Engineer: How does a small binder hold on to a helical surface crowded with lysines and arginines, with few hydrophobic side chains among them? That is the problem posed by small ribosomal subunit protein bS20 from Verrucomicrobiota.

The target sequence is MANTKASLKDIRQIEKRTEHNKQVRSRLKTLARKVKAARATGDSDQAKSAARDYIAASDKAAKSSIIHPNKANRHKASVSDLVR

The starting 80-residue minibinder is GEEEEEEELLKLYAKILKDMVEDASDDAGEDGESIIADEEIKEDFKYNLKQISKLSSPVVEEVADELLEAFKKRVKELRQ

Co-folded model of the target and the binder:
């Protein structure tokens, strides 16, 4: 592990990014659950709204390098029928 | 000192892996050993680590592989 050196400034930035990444992952989980629940209840307007939010959040997460672009594409594909 | 700062960084990196494993376990009901063997989880971890750490790709690979191995050891210890 000898190649991981950083300054105190870098540690604080890395800590902030780590917390932000966790918040983004938690929101992605919440949105995925909202889509699933809305599909199950047949609430078409809620399902479409949650799907749009899920796609937007997935795109942002990939652009910010929080999730791999391949994962973002799979997330968007899983709800694409709701936004067509 | 510098040694303590390096240890704190490694703990932050390990926390990312732990959080990812916990999220995947909650969704799939799989244990941590199965999840860290999943190539998608490894890819996501390395991708995230590179971006937050600003380390070069070869260094990210080395650090991530060591953290994944330490996590496997930890899981095995907890199962005993």
């Amino acid at each position: 592990m000898a190649n991981t050196k950083a300054s105190l400034k870098d540690i604080r930035q890395i800590e902030k990014r780590t917390e932000h990444n966790k918040q983004v992952r938690s929101r992605l989980k919440t949105l995925a659950r909202k889509v699933k629940a809305a599909r199950a209840t047949g609430d078409s307007d809620q399902a479409k709204s949650a799907a749009r939010d899920y796609i937007a959040a997935s795109d942002k997460a990939a652009k910010s390098s929080i999730i791999h672009p391949n994962k973002a594409n799979r997330h968007k594909a899983s709800v694409s029928d709701l936004v067509r | 000192g510098e040694e303590e700062e390096e240890e704190e960084l490694l703990k932050l990196y390990a926390k990312i892996l732990k959080d990812m494993v916990e999220d995947a376990s909650d969704d799939a009901g799989e244990d941590g050993e199965s999840i860290i063997a999943d190539e998608e989880i490894k890819e996501d971890f390395k991708y995230n680590l590179k971006q937050i750490s600003k380390l070069s790709s070869p260094v990210v690979e080395e650090v991530a592989d060591e953290l994944l191995e330490a996590f496997k050891k930890r899981v095995k210890e907890l199962r005993q």

Analyst: All structures and outcomes here are computed, and none is measured. The binder initially lays helix 1 along the target from Leu8 to Lys29, while helix 2 meets the target's Ser65 to Arg74 stretch.

Engineer: Substitutions are always in the binder. What does Asp23 to Pro do?

Analyst: The modelled interaction gets much weaker, with no reliable binding arrangement. Asp23 forms a salt bridge with target Lys29. Proline removes that charge and probably distorts helix 1.

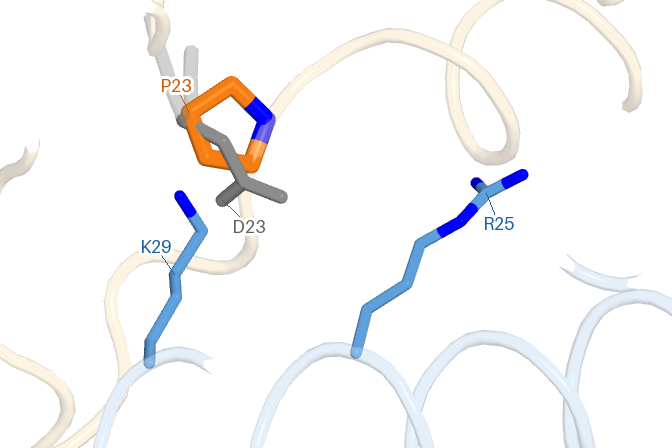
Asp23 to Pro near target Arg25 and Lys29, with the old side chain gray, the new one orange and target residues blue. Each close-up shows one of several predicted models, with close polar atoms joined by dashes; a bond that most other predictions lack is treated as absent in the text.

Engineer: And Val59 to Glu, in helix 3?

Analyst: It is predicted to be harmless but no improvement, so it is not kept. Valine only grazes target Asn3, and glutamate finds no lasting partner.

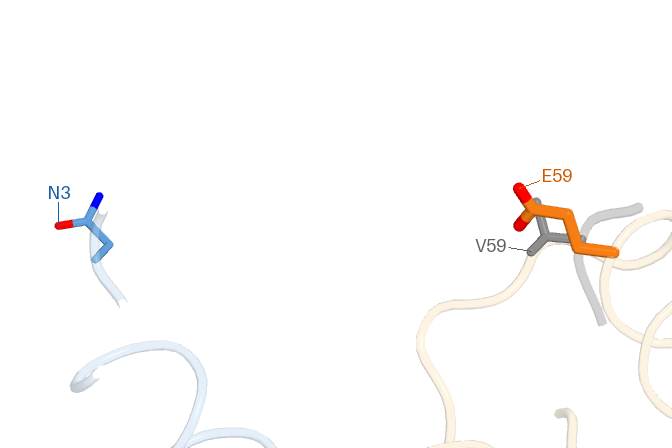
Val59 to Glu beside target Asn3.

Engineer: What about Leu12 to Val, Glu43 to Arg and Asn48 to Lys together?

Analyst: This design is predicted to be very harmful, and its placement becomes uncertain. In the parent sequence, Leu12 rests against target Glu15 and Glu43 hydrogen-bonds to target His68. Adding positive charge opposite a basic surface may hurt, but the effects cannot be separated.

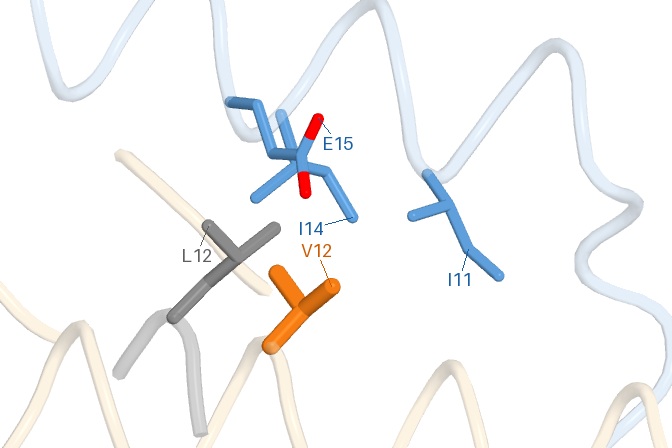
Leu12 to Val near target Ile11, Ile14 and Glu15.

Engineer: Glu43 to Lys alone?

Analyst: The modelled interaction weakens, and no dependable pose emerges. Lysine cannot accept a hydrogen bond from target His68 as glutamate can, and the surrounding basic residues may repel it.

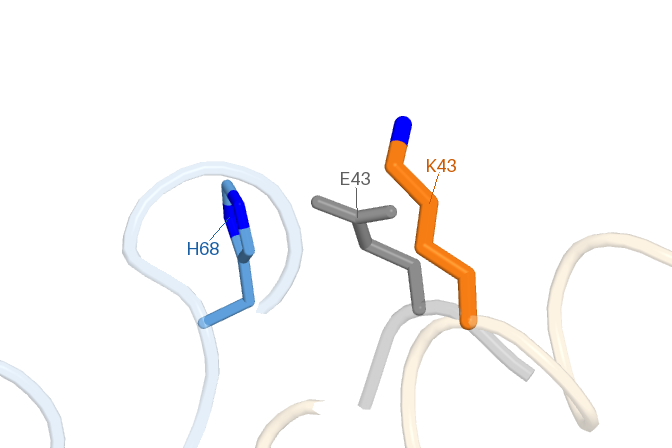
Glu43 to Lys beside target His68.

Engineer: How does Leu9 to Asp fare?

Analyst: Far worse in the prediction, which settles on no clear complex. Leu9 lies against target Ile11 and Ile14, a hydrophobic patch where a carboxylate would probably lose water without gaining a partner.

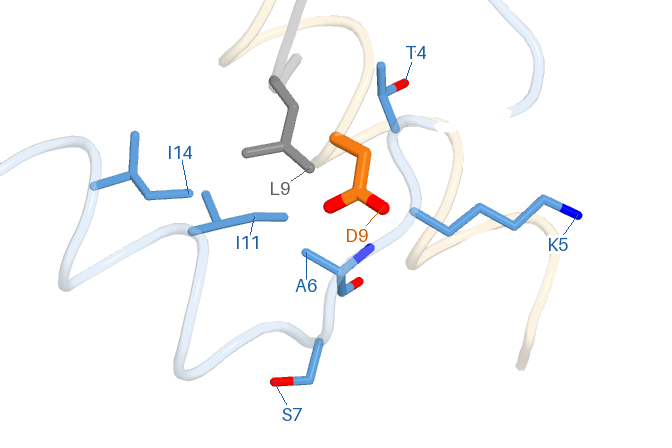
Leu9 to Asp, overlaid on the earlier pose, near target Thr4, Ile11 and Ile14.

Engineer: Take Leu10 to His, Met20 to Glu and Asp44 to Lys.

Analyst: The modelled interaction is much weaker, and the binder has no convincing position. The parent's Met20 leans on target Arg25, while Asp44 engages target Lys71 and the His68 backbone. Reversing that charge is a plausible cause, though it is not isolated.

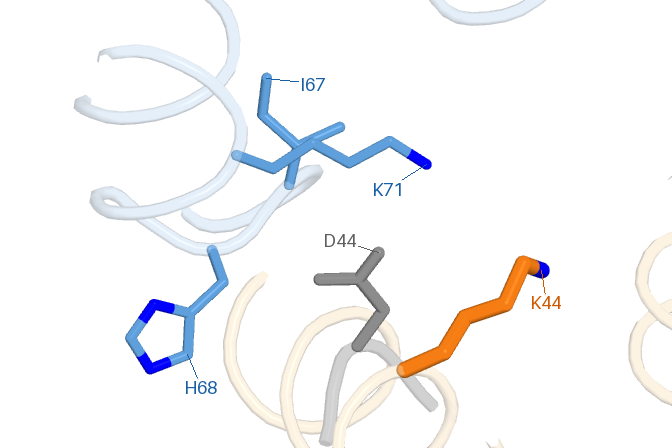
Asp44 to Lys, overlaid on the earlier pose, near target Ile67, His68 and Lys71.

Engineer: Leu10 to Ile, Lys15 to Glu and Leu67 to Ser?

Analyst: They are predicted to be very harmful, leaving the pose unresolved. Interface contacts do not explain it: Lys15 sits unfavorably near target Lys22, and neither leucine steadily touches the target. The binder's own fold may suffer.

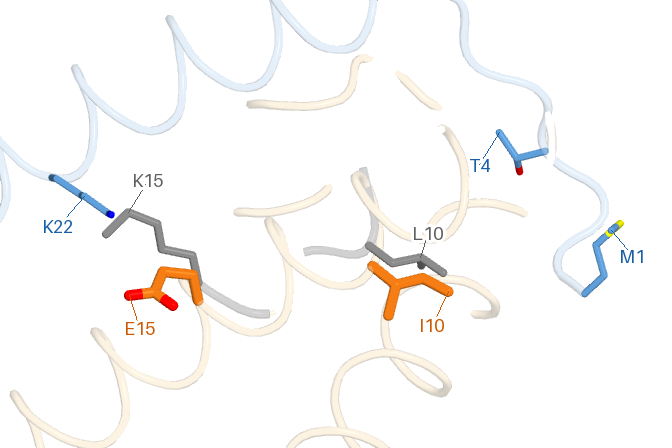
Lys15 to Glu and Leu10 to Ile, with target Met1, Thr4 and Lys22.

Engineer: What follows from Leu9 to Gln, Asn48 to Tyr and Glu66 to Asp?

Analyst: A large predicted weakening, again without a trustworthy pose. Asn48 and Glu66 make only marginal contact in the parent sequence. A polar residue replaces Leu9 opposite the target isoleucines, echoing the aspartate result, although the other substitutions could contribute.

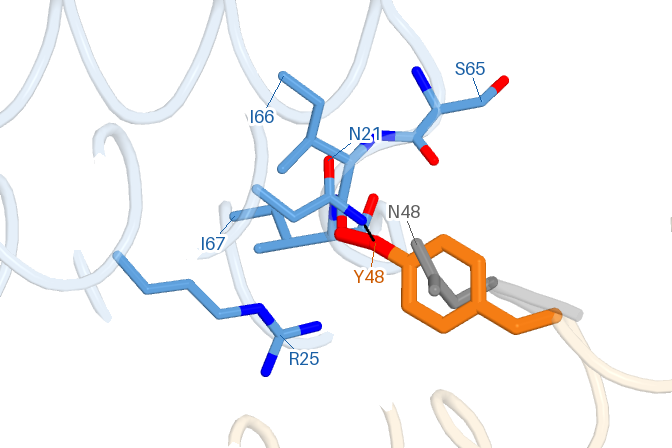
Asn48 to Tyr near target Asn21, Arg25 and Ser65 to Ile67.

Engineer: And Glu40 to Ser, Gln51 to Arg and Glu66 to Gly?

Analyst: The modelled interaction gets weaker, so the starting design remains the parent sequence. Ser40 offers target Arg74 a hydrogen bond in place of a salt bridge, and Arg51 only brushes target Ser65, where glutamine packed. The binder shifts, and Leu9 leaves target Ile14.

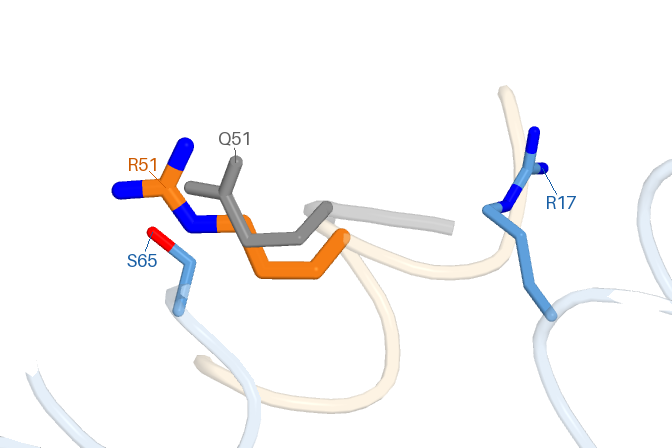
Gln51 to Arg near target Arg17 and Ser65.

Engineer: What does Glu40 to Asp do by itself?

Analyst: It is predicted to be helpful and enters the parent sequence. The shorter acid nearly loses touch with target Arg74, but the binder shifts and Asp44 takes over that salt bridge. Glu8 also meets target Ile11, while Glu5, Leu9 and Met20 lose some packing. The benefit seems to come from the new overall fit.

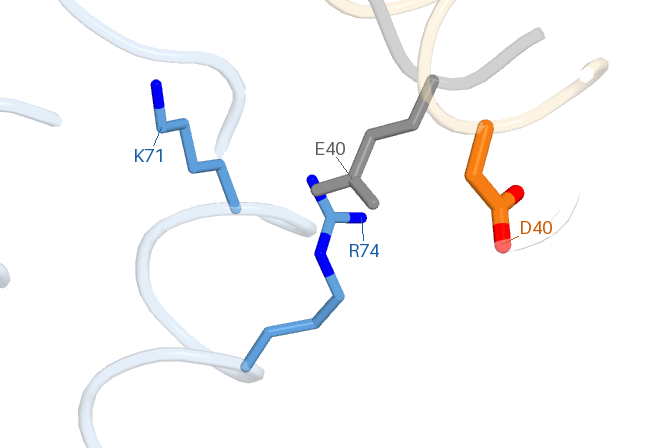
Glu40 to Asp near target Lys71 and Arg74.

Engineer: On that background, Asn48 to Glu, Gln51 to Met and Val59 to Leu?

Analyst: The modelled interaction strengthens, and all three carry forward. Where asparagine hardly made contact, Glu48 forms salt bridges with target Arg25 and Lys71. Met51 keeps a backbone hydrogen bond with target Arg17 and adds packing against Ser65, while Leu59 just skims target Ala2. The charge pairing is an attractive explanation, but credit belongs to the group.

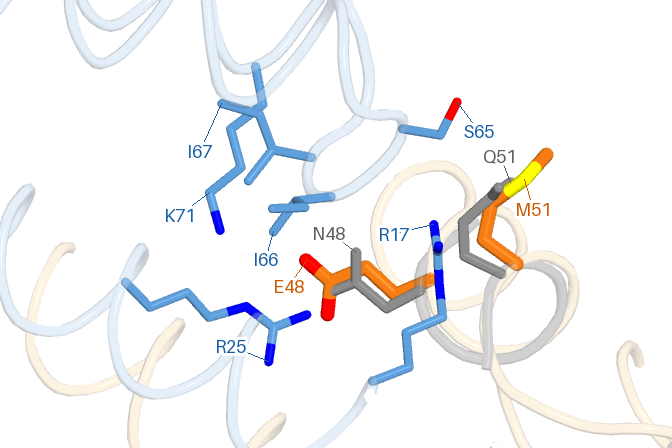
Asn48 to Glu and Gln51 to Met among target Arg17, Arg25, Ser65 and Lys71.

Engineer: Asp23 to Gln, Ile36 to Glu and Ile52 to Ser?

Analyst: That design is predicted to be very harmful, with no well-defined complex. In the parent sequence, Asp23 pairs with target Lys29 and Lys71, Ile36 lies against target Arg74, and Ile52 against target Arg17 and Thr18. Losing charge and hydrophobic bulk together probably costs too much.

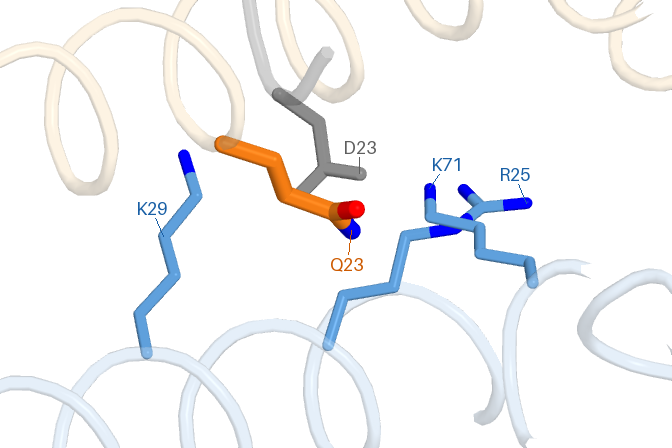
Asp23 to Gln, overlaid on the earlier pose, near target Arg25, Lys29 and Lys71.

Engineer: How about Met20 to Leu with Asp27 to Glu?

Analyst: The pair makes the modelled interaction stronger and joins the parent sequence. Asp27 only grazed target Lys29, whereas the longer glutamate lies against it and reaches Lys71 for a salt bridge. Leu20 lightly touches target Arg25, and Asp23 gains a bridge to target Lys22, though Glu8 loses its bridge to target Arg12. Added reach may help, but it is not tested alone.

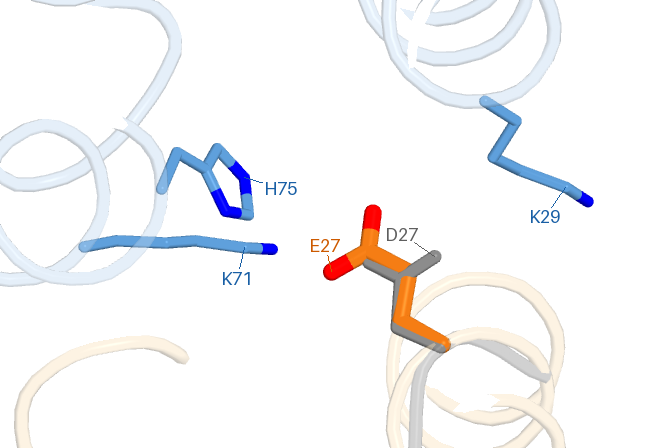
Asp27 to Glu near target Lys29, Lys71 and His75.

Engineer: Glu6 to Tyr?

Analyst: The modelled interaction is essentially unchanged, and Glu6 stays. Neither side chain holds a steady contact with the target.

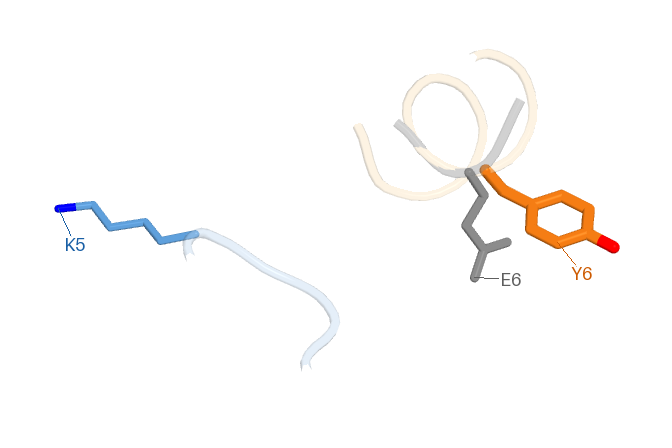
Glu6 to Tyr near target Lys5.

Engineer: What of Lys15 to Arg with Ser53 to Thr?

Analyst: They are predicted to be helpful, and both are kept. Lys15 has no lasting partner in the parent sequence, but Arg15 rests on target Thr18 and pairs with Glu19, so positive charge appears to suit this acidic spot. Thr53 just reaches target Ile14. Glu8 regains target Arg12, while Glu27 gives up target Lys71.

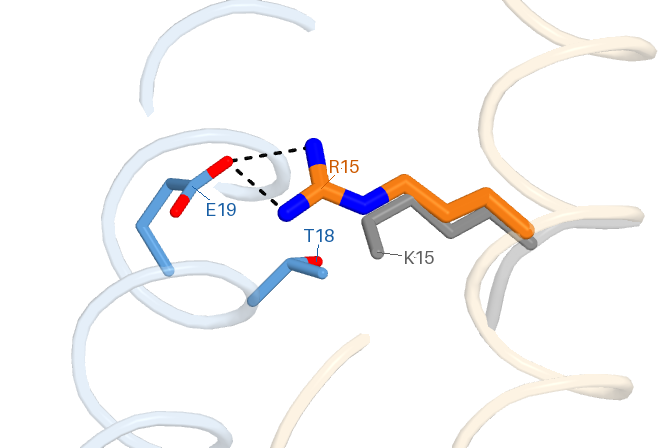
Lys15 to Arg beside target Thr18 and Glu19.

Engineer: Glu30 to Ile and Glu43 to Arg?

Analyst: The modelled interaction gets far weaker. Glu30's salt bridge with target Arg33 disappears, and although Ile30 packs against target Ala32, Lys36, Tyr54 and Ser78, the binder moves and Glu8 loses target Ile11 and Arg12. Arg43 presses closer to target His68 than glutamate did, but sits near Arg74, which likely repels it.

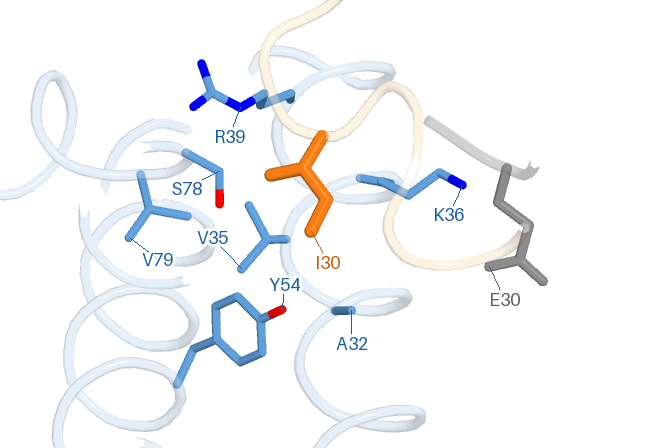
Glu30 to Ile, with the old binder overlaid on the new pose, near target Ala32, Lys36, Tyr54 and Ser78.

Engineer: And Glu30 to Ile and Glu43 to Arg with Asp31 to Glu added?

Analyst: This too is predicted to be very harmful. Glu31 touches target Ser78, unlike the unengaged aspartate, but lies near the like-charged Asp81. Ile30 makes only glancing contact, Arg43 again neighbors target Arg74, and the binder shifts.

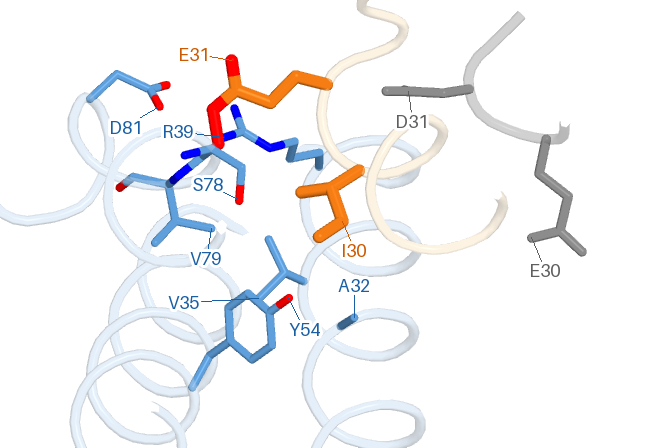
Glu30 to Ile and Asp31 to Glu, with the old binder overlaid on the new pose, near target Arg39, Ser78 and Asp81.

Engineer: Which design comes out best, and what does this target want?

Analyst: The best carries Arg15, Leu20, Glu27, Asp40, Glu48, Met51, Thr53 and Leu59. Its modelled interaction is far stronger than the starting design's, and its interface is predicted with confidence.

Its sequence is GEEEEEEELLKLYARILKDLVEDASDEAGEDGESIIADEDIKEDFKYELKMITKLSSPLVEEVADELLEAFKKRVKELRQ

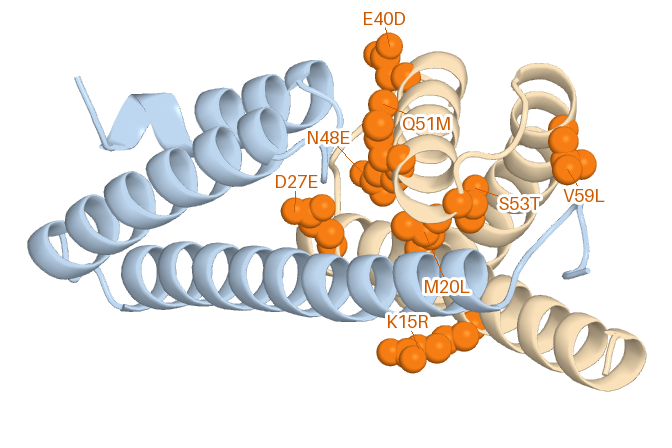
The final complex, with the target pale blue, the binder pale orange and side chains that differ from the start as orange spheres.

Analyst: The predictions favor acids facing the target's basic side chains: binder Asp19, Asp23 and Asp26 along Lys22, Arg25 and Lys29, then Glu8 at Arg12, Glu30 at Arg33, Glu48 at Lys71 and Asp44 at Arg74. Binder Arg15 supplies the opposite charge at target Glu19.

They also favor hydrophobic packing, with binder Leu9 and Leu12 on target Ile11 and Ile14, Ile36 on Arg74, and Tyr47 and Met51 around the target's Ser65 to Pro69 stretch. They disfavor proline at binder position 23, a polar residue at 9 and positive charge at 43. Removing the acids at 30 or 44 also looks risky, though that evidence comes only from combined substitutions.